# Fitting a nanobody to a ribonuclease P protein

A surface that mixes exposed leucines with charged side chains and open loop backbone poses a chemical problem: a binder must bury the greasy parts without stranding the polar ones. The target here, the ribonuclease P protein component from a Patescibacteria bacterium, offered such a surface. All structures and outcomes below came from computation, and none was measured.

Target sequence: MLPKKNRISRALFPLIITNNQTNHSLNMYMRVARLYSDETKNNTEESRFSFVIPKKAVKKAVSRNKLQREGYNIIQKNLTNIKQGYLIGFFFKKNISNISKAEIENEIIFLLNKARLFKLTQSSLGFRPPNHLEVKPPSGEITK

Starting nanobody: EVQLVESGGGLVQAGGSLRLSCVASGIIDSDNVLAWYRQPPGNERDWVATILGGLIAYADSVKGRFTVSRDNAKNTLYLQMNSLEPEDTATYYCWDDEREIWGQGTLVTVSS

A model of the two together, with the target as the first chain:
């Protein structure tokens, strides 16, 4: 389970709402805020993560908590490969249905790679690119 | 054991300015998550602003009027409040997120 020091607390949450870049996948979007402009200084700070599942997307609290735990577990598995010094929030879209654990993992990895948040390039990490069937390009962001 | 002490509150006319200070009895640095909250009379504490590293966020109701800053050498967090309105009347608290501690609060009263 992801340590508390790597989670975004309530007090921190406004920082990712105000100071972010956004990347989209099929079932979620990711907001990213960089703590420092100087990369060397940024590398000295822990990255912190949040997973937001709206009640409109998943009505039952137990199901929302399960998805959140799955998200934190995926981040924990990849934590040493993720750049330090960022606030990173994952937000499930209102229209999700029948999303599998594998789809969640693939979308998280796709979003992190798209935002260049891995310490090494995608090919050097051994990740397969997401299949064309899993993620459509968000309108306007990928096409420039 | 770190304690937070707010000061600088008082009575001010609408349109006026105040600067609040929050002094920590221990070391706080740019890696600490620090925030200002306020509690209007008879209401819950509302978030005002948060600072971490080079990032600052403000509540919509204070954006453009309030400025957060810190002086790490003095272990002090500041809140500069300009163009004060009667609805800014509240007890202002600082919050250290890592230590999960509140200050005692300082009362700001804005008269019309």
């Amino acid at each position: 389970m992801l340590p508390k020091k790597n989670r975004i607390s309530r007090a921190l949450f406004p920082l990712i709402i105000t100071n972010n870049q956004t990347n989209h996948s099929l079932n979620m979007y990711m907001r990213v805020a960089r703590l420092y402009s100087d990369e060397t200084k940024n590398n000295t700070e822990e990255s912190r993560f949040s997973f937001v599942i709206p009640k409109k997307a998943v009505k039952k609290a137990v199901s929302r908590n399960k998805l959140q735990r799955e998200g934190y577990n995926i981040i924990q598995k990849n934590l040493t490969n993720i750049k330090q010094g960022y606030l990173i929030g994952f937000f499930f879209k209102k229209n999700i249905s029948n999303i599998s654990k594998a789809e969640i993992e693939n979308e998280i990895i796709f979003l992190l790679n798209k935002a260049r948040l891995f310490k090494l390039t995608q090919s050097s990490l051994g990740f397969r690119p997401p299949n064309h069937l899993e993620v459509k390009p968000p309108s306007g962001e990928i096409t420039k | 054991e770190v304690q937070l002490v707010e000061s600088g509150g008082g009575l001010v006319q609408a349109g006026g300015s105040l600067r609040l200070s929050c002094v920590a009895s221990g070391i706080i640095d740019s890696d600490n998550v620090l925030a200002w909250y306020r509690q209007p009379p008879g209401n819950e504490r509302d978030w005002v602003a948060t600072i971490l590293g080079g990032l600052i966020a403000y509540a919509d109701s204070v954006k453009g009027r309030f400025t957060v800053s810190r002086d790490n050498a003095k272990n002090t967090l500041y809140l500069q409040m300009n163009s004060l309105e009667p609805e800014d009347t509240a007890t202002y608290y600082c919050w250290d997120d890592e230590r999960e501690i509140w200050g005692q609060g300082t009362l700001v009263t804005v008269s019309s």

Numbering runs sequentially along each chain rather than by an antibody scheme. Target residues are labelled as such, and all others belong to the binder. Each candidate was built on, and compared with, the best design so far, called the template.

## CDR2 and the leucine patch

The first candidate combined D31R, G54T, L55M and A57N. D31 had lain against like-charged target E45, G54 had bonded backbone to backbone with target L35, and L55 and A57 had shared target L15. Predicted affinity rose, making this the template. In a shifted pose, M55 covered target L15 and L35, N57 stayed on target L15, and Y37 gained target R10. R31 made no steady contact, so relieving repulsion may have helped, though no mutation was isolated.

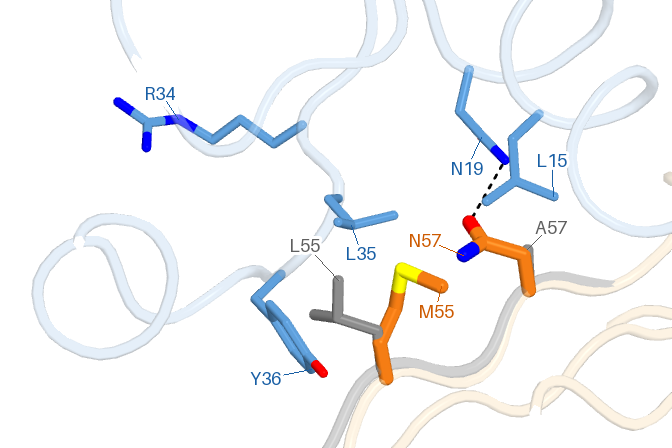
L55M and A57N near target L15 and L35, with the old binder overlaid on the new pose (old side chains gray, new orange, target blue). Here and below, any dashes link polar atoms that lie close in one sampled model; the discussion ignores those that don't recur across predictions.

Next came T50L, L52S, M55I and E100Q. T50 had hydrogen-bonded to the backbone of target A11, L52 and M55 had met target L35, and E100 had paired with target K4. The candidate ranked far worse. No reliable pose emerged, leaving the cause uncertain.

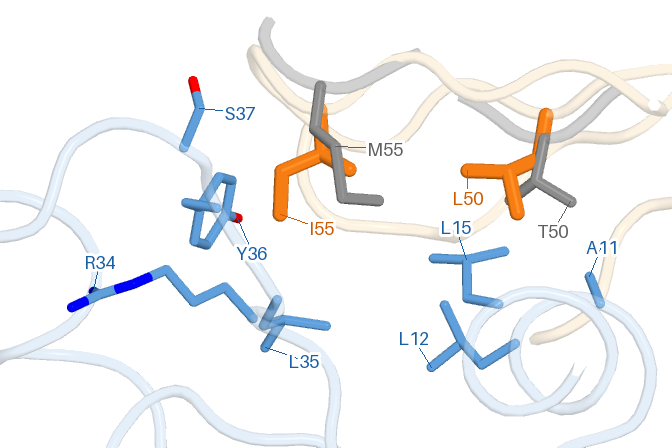
M55I and T50L overlaid on the earlier pose, near target A11, L15 and L35.

T50L returned with L52I and G53M, of which only the glycine had lacked a steady contact. The calculation strongly disfavored this set. Again the binder could not be placed with confidence. Leucine lacks the hydroxyl of T50, a plausible shared cause, but both candidates also altered L52.

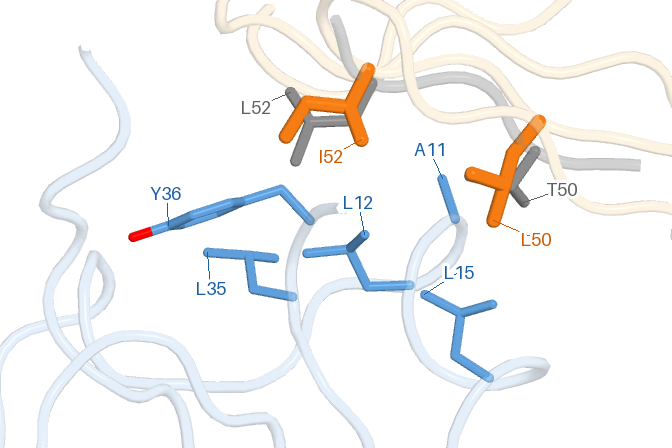
T50L and L52I near target A11, L15 and L35.

## CDR1 and the helical face

V33F and L52Y put rings where valine had touched target L12 and leucine had touched target L35 and Y36. Binding was predicted to be much weaker. F33 reached target L35 and Y52 bonded to target Y36, but T50 left target L15. The bulk may have disturbed neighboring packing.

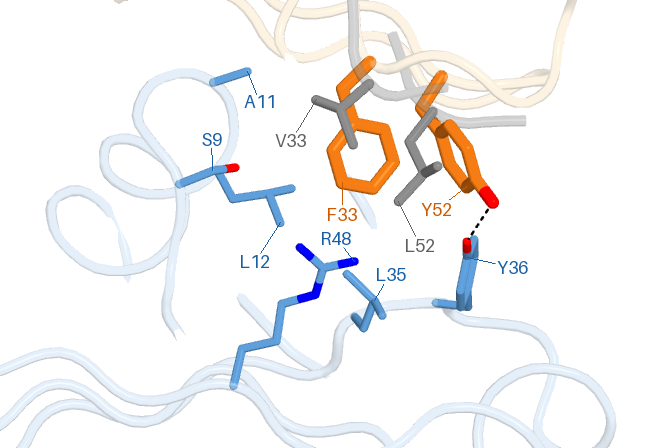
V33F and L52Y near target L12, L35 and Y36.

S30R and V33L changed a serine with no steady contact and the same valine on target L12. The pair was predicted to be beneficial and joined the template. L33 spanned target A11 and L12, while R30 remained free. As the pose shifted, T54 bonded to target K41 and E134, and the L52 backbone to target Y36. Leucine probably filled the space beside the helix better than valine.

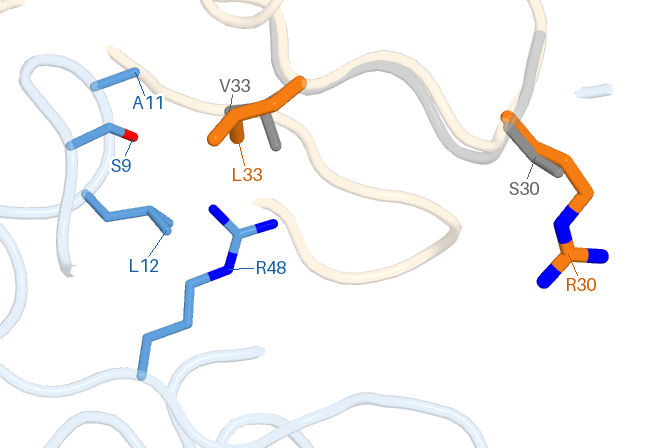
V33L and S30R, old binder overlaid on the new pose, near target A11 and L12.

## The target's loops and the CDR3 edge

I56L and W95D replaced a residue that bonded backbone to backbone with target V135 and a ring that lay against target R10. Predicted affinity fell sharply. L56 lost its contact, D95 only grazed target A11, and T54 lost its bonds. Aspartate probably could not replace the broad face that tryptophan offers arginine.

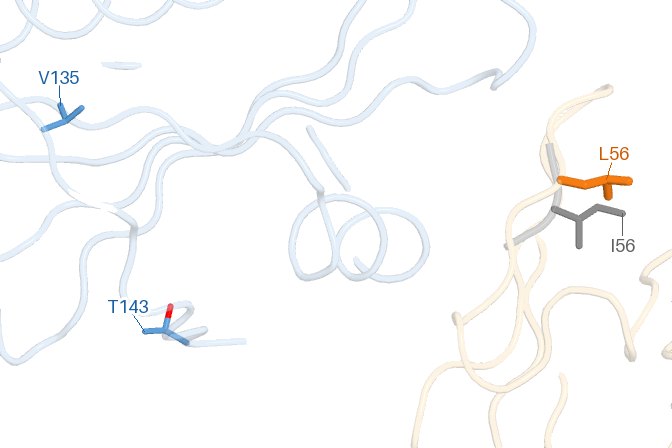
I56L near target V135 and T143.

Another candidate carried L33E, T54H, I56S and D97E. L33 and D97 had touched target A11, T54 had bonded to target K41 and E134, and I56 to target V135. It ranked much worse. In a different pose, E33 paired with target R48 and E97 with target K4. These salt bridges apparently did not repay the lost contacts.

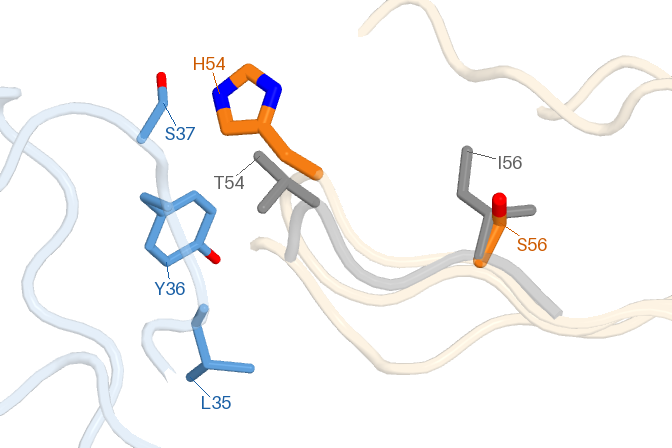
T54H and I56S, old binder overlaid on the new pose, near target L35 and Y36.

G53P, T54I, N57R and W95Y followed. G53 had brushed target Y36, N57 had bonded to the backbone of target L133, and T54 and W95 had held target K41 and R10, respectively. Much weaker binding was predicted. Y95 kept target R10, but P53 and I54 settled on target Y36, and R57 switched to the backbone of target R34. Losing the original CDR2 hydrogen bonds was a likely cost.

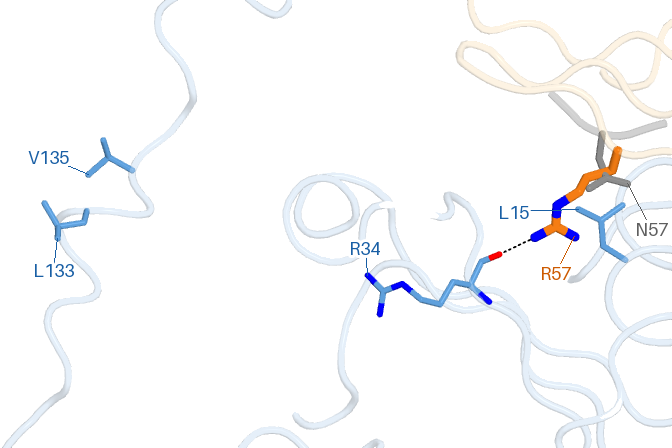
N57R near target L15, R34 and L133.

I51S, M55N and N57I altered a noncontacting isoleucine, a methionine nestled among target L15, Y36, L133 and E134, and the asparagine bonded to target L133. The combination was predicted to be deleterious. N55 merely skimmed target L35, I57 kept only target L15, and I56 lost target V135. Asparagine was probably too short and polar to stand in for methionine.

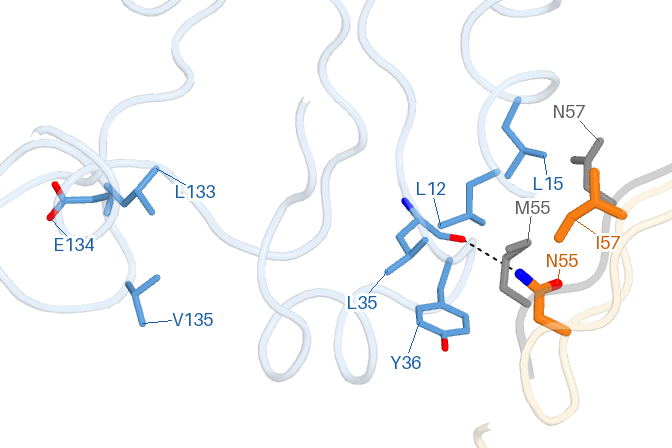
M55N and N57I near target L15, L35 and L133.

## The central patch and its polar rim

L33F enlarged the residue on target A11 and L12, while E100D shortened the partner of target K4. The calculation heavily disfavored them. No dependable pose was found, although this second setback with F33 suggested crowding.

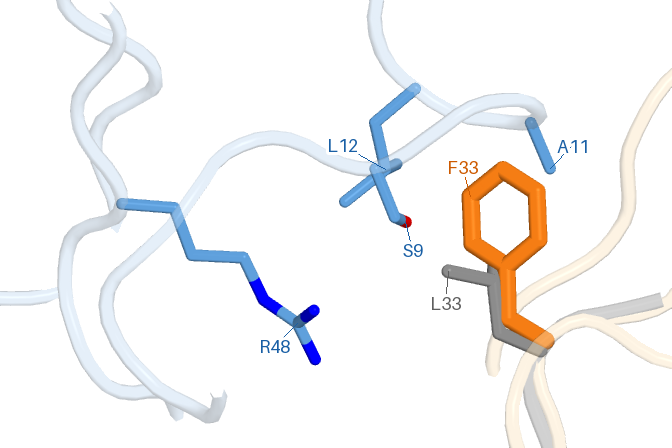
L33F overlaid on the earlier pose, near target A11 and L12.

L33G, L52F, I56L and D97N changed residues that had engaged target L12, Y36, V135 and S9, respectively. Predicted affinity dropped steeply. G33 scarcely reached target L12, and F52 spread over target L12, L15 and L35, perhaps filling the vacancy. N97 kept target S9, but L56 lost target V135 and Y37 lost target R10. The local packing seemed to come at the expense of outlying contacts.

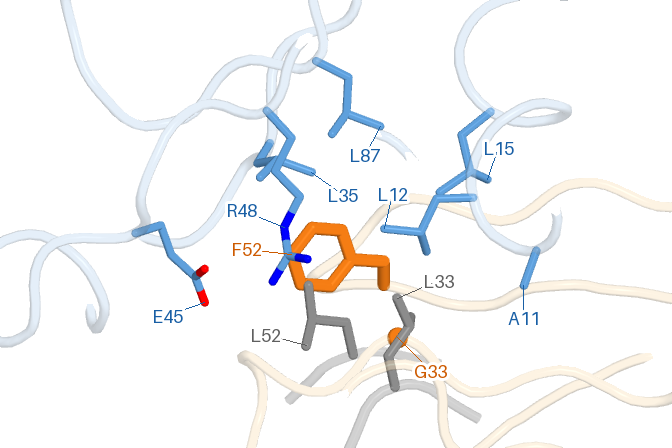
L52F and L33G near target L12, L15 and L35.

T54Q and N57D modified the residues bonded to target K41, E134 and L133. This candidate ranked far below the template. Its pose was unresolved. Aspartate cannot donate a hydrogen bond to a backbone carbonyl and might repel target E134, but T54Q could also have been responsible.

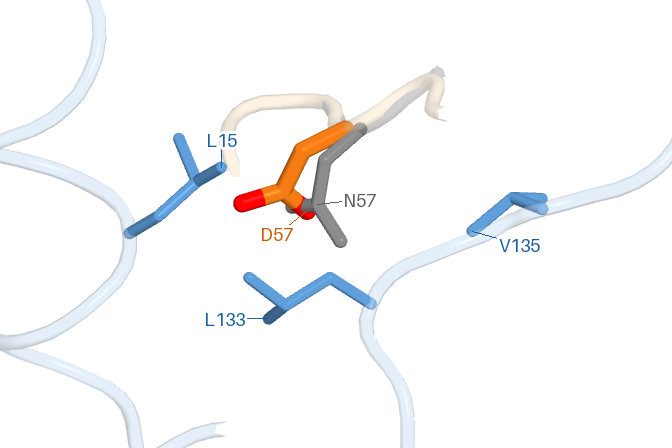
N57D overlaid on the earlier pose, near target L15, L133 and V135.

I51K, T54I and Y58S replaced the noncontacting isoleucine, the threonine at target K41 and E134, and a ring resting on target V135. The model predicted far weaker binding. None of the new residues made steady contact, and M55 slipped off target L15 and L133. Removing the hydroxyl and the ring may have loosened CDR2.

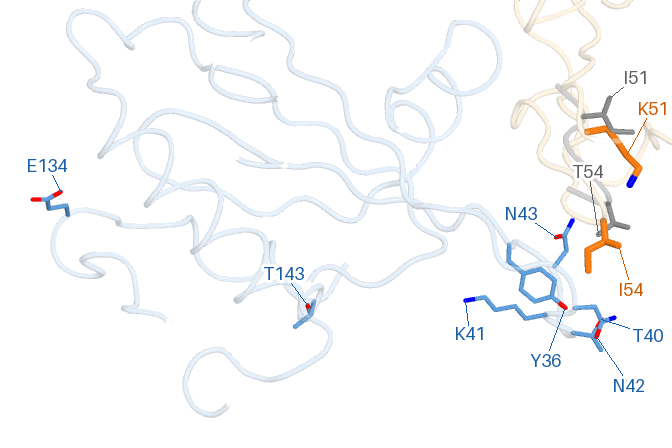
T54I and I51K near target Y36, K41 and E134.

L33I, L52Y, M55N and W95Q changed contacts with target A11, Y36, L15 and R10, respectively. They were predicted to be strongly deleterious. Y52 bonded to target E45, but I33 kept only target L12, N55 made glancing contacts, and Q95 left target R10. Poorer nonpolar coverage probably outweighed the new polar contacts.

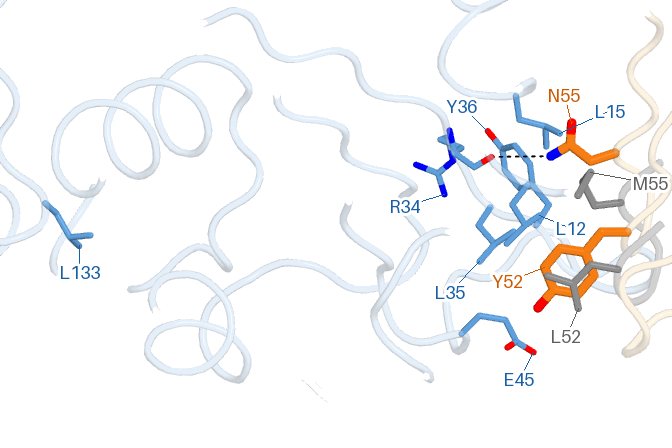
M55N and L52Y near target L15, L35 and E45.

N32D, G53K and E100G replaced a noncontacting asparagine, the glycine beside target Y36, and the glutamate paired with target K4. The candidate was predicted to bind more tightly and became the template. K53 formed a salt bridge with target E45, and L52 regained target L35. D32 and G100 made no steady contact, so lysine was the likeliest contributor, though never tested alone.

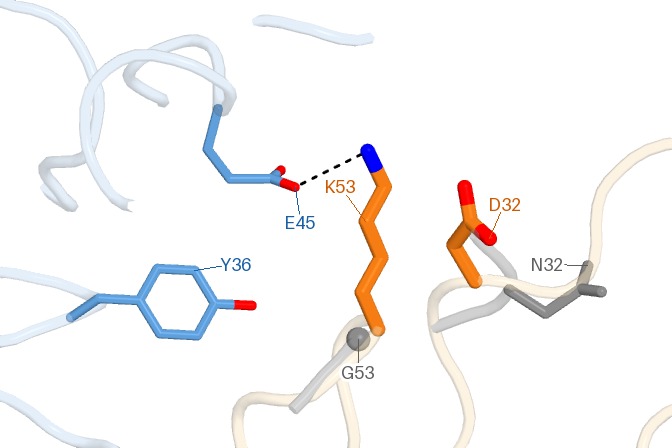
G53K and N32D near target Y36 and E45.

## The whole interface

That last template was the best design overall. It ranked far better than the start and had a confidently predicted interface.

Final nanobody: EVQLVESGGGLVQAGGSLRLSCVASGIIDRRDLLAWYRQPPGNERDWVATILKTMINYADSVKGRFTVSRDNAKNTLYLQMNSLEPEDTATYYCWDDERGIWGQGTLVTVSS

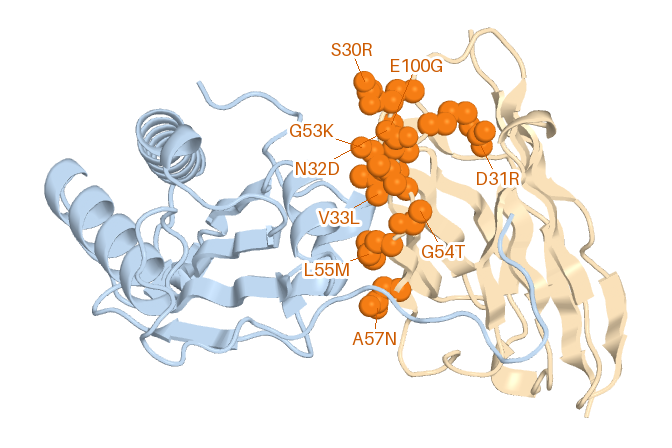
The final complex, target pale blue and binder pale orange, with side chains that differ from the start as orange spheres.

The predictions favored medium or flexible nonpolar side chains at the center: L33 on target A11 and L12, L52 on target L35, and M55 between target L15 and the loops. Aromatics suited the flanks, with Y37, W95 and W102 on target R10, W47 on target P14 and L15, and Y58 on target V135.

Short polar side chains supplied hydrogen bonds: T50 to target A11, D97 to target S9 and A11, T54 to target Y36 and K41, and N57 to target L133. I56 contributed a backbone bond to target V135. A positive charge at 53 suited target E45, whereas the salt bridge to target K4 appeared dispensable.

Although mutations were always tested in groups, the predictions argued against rings at 33 or 52, small polar residues at 55 or 95, and nonpolar replacements for T50, T54 or N57.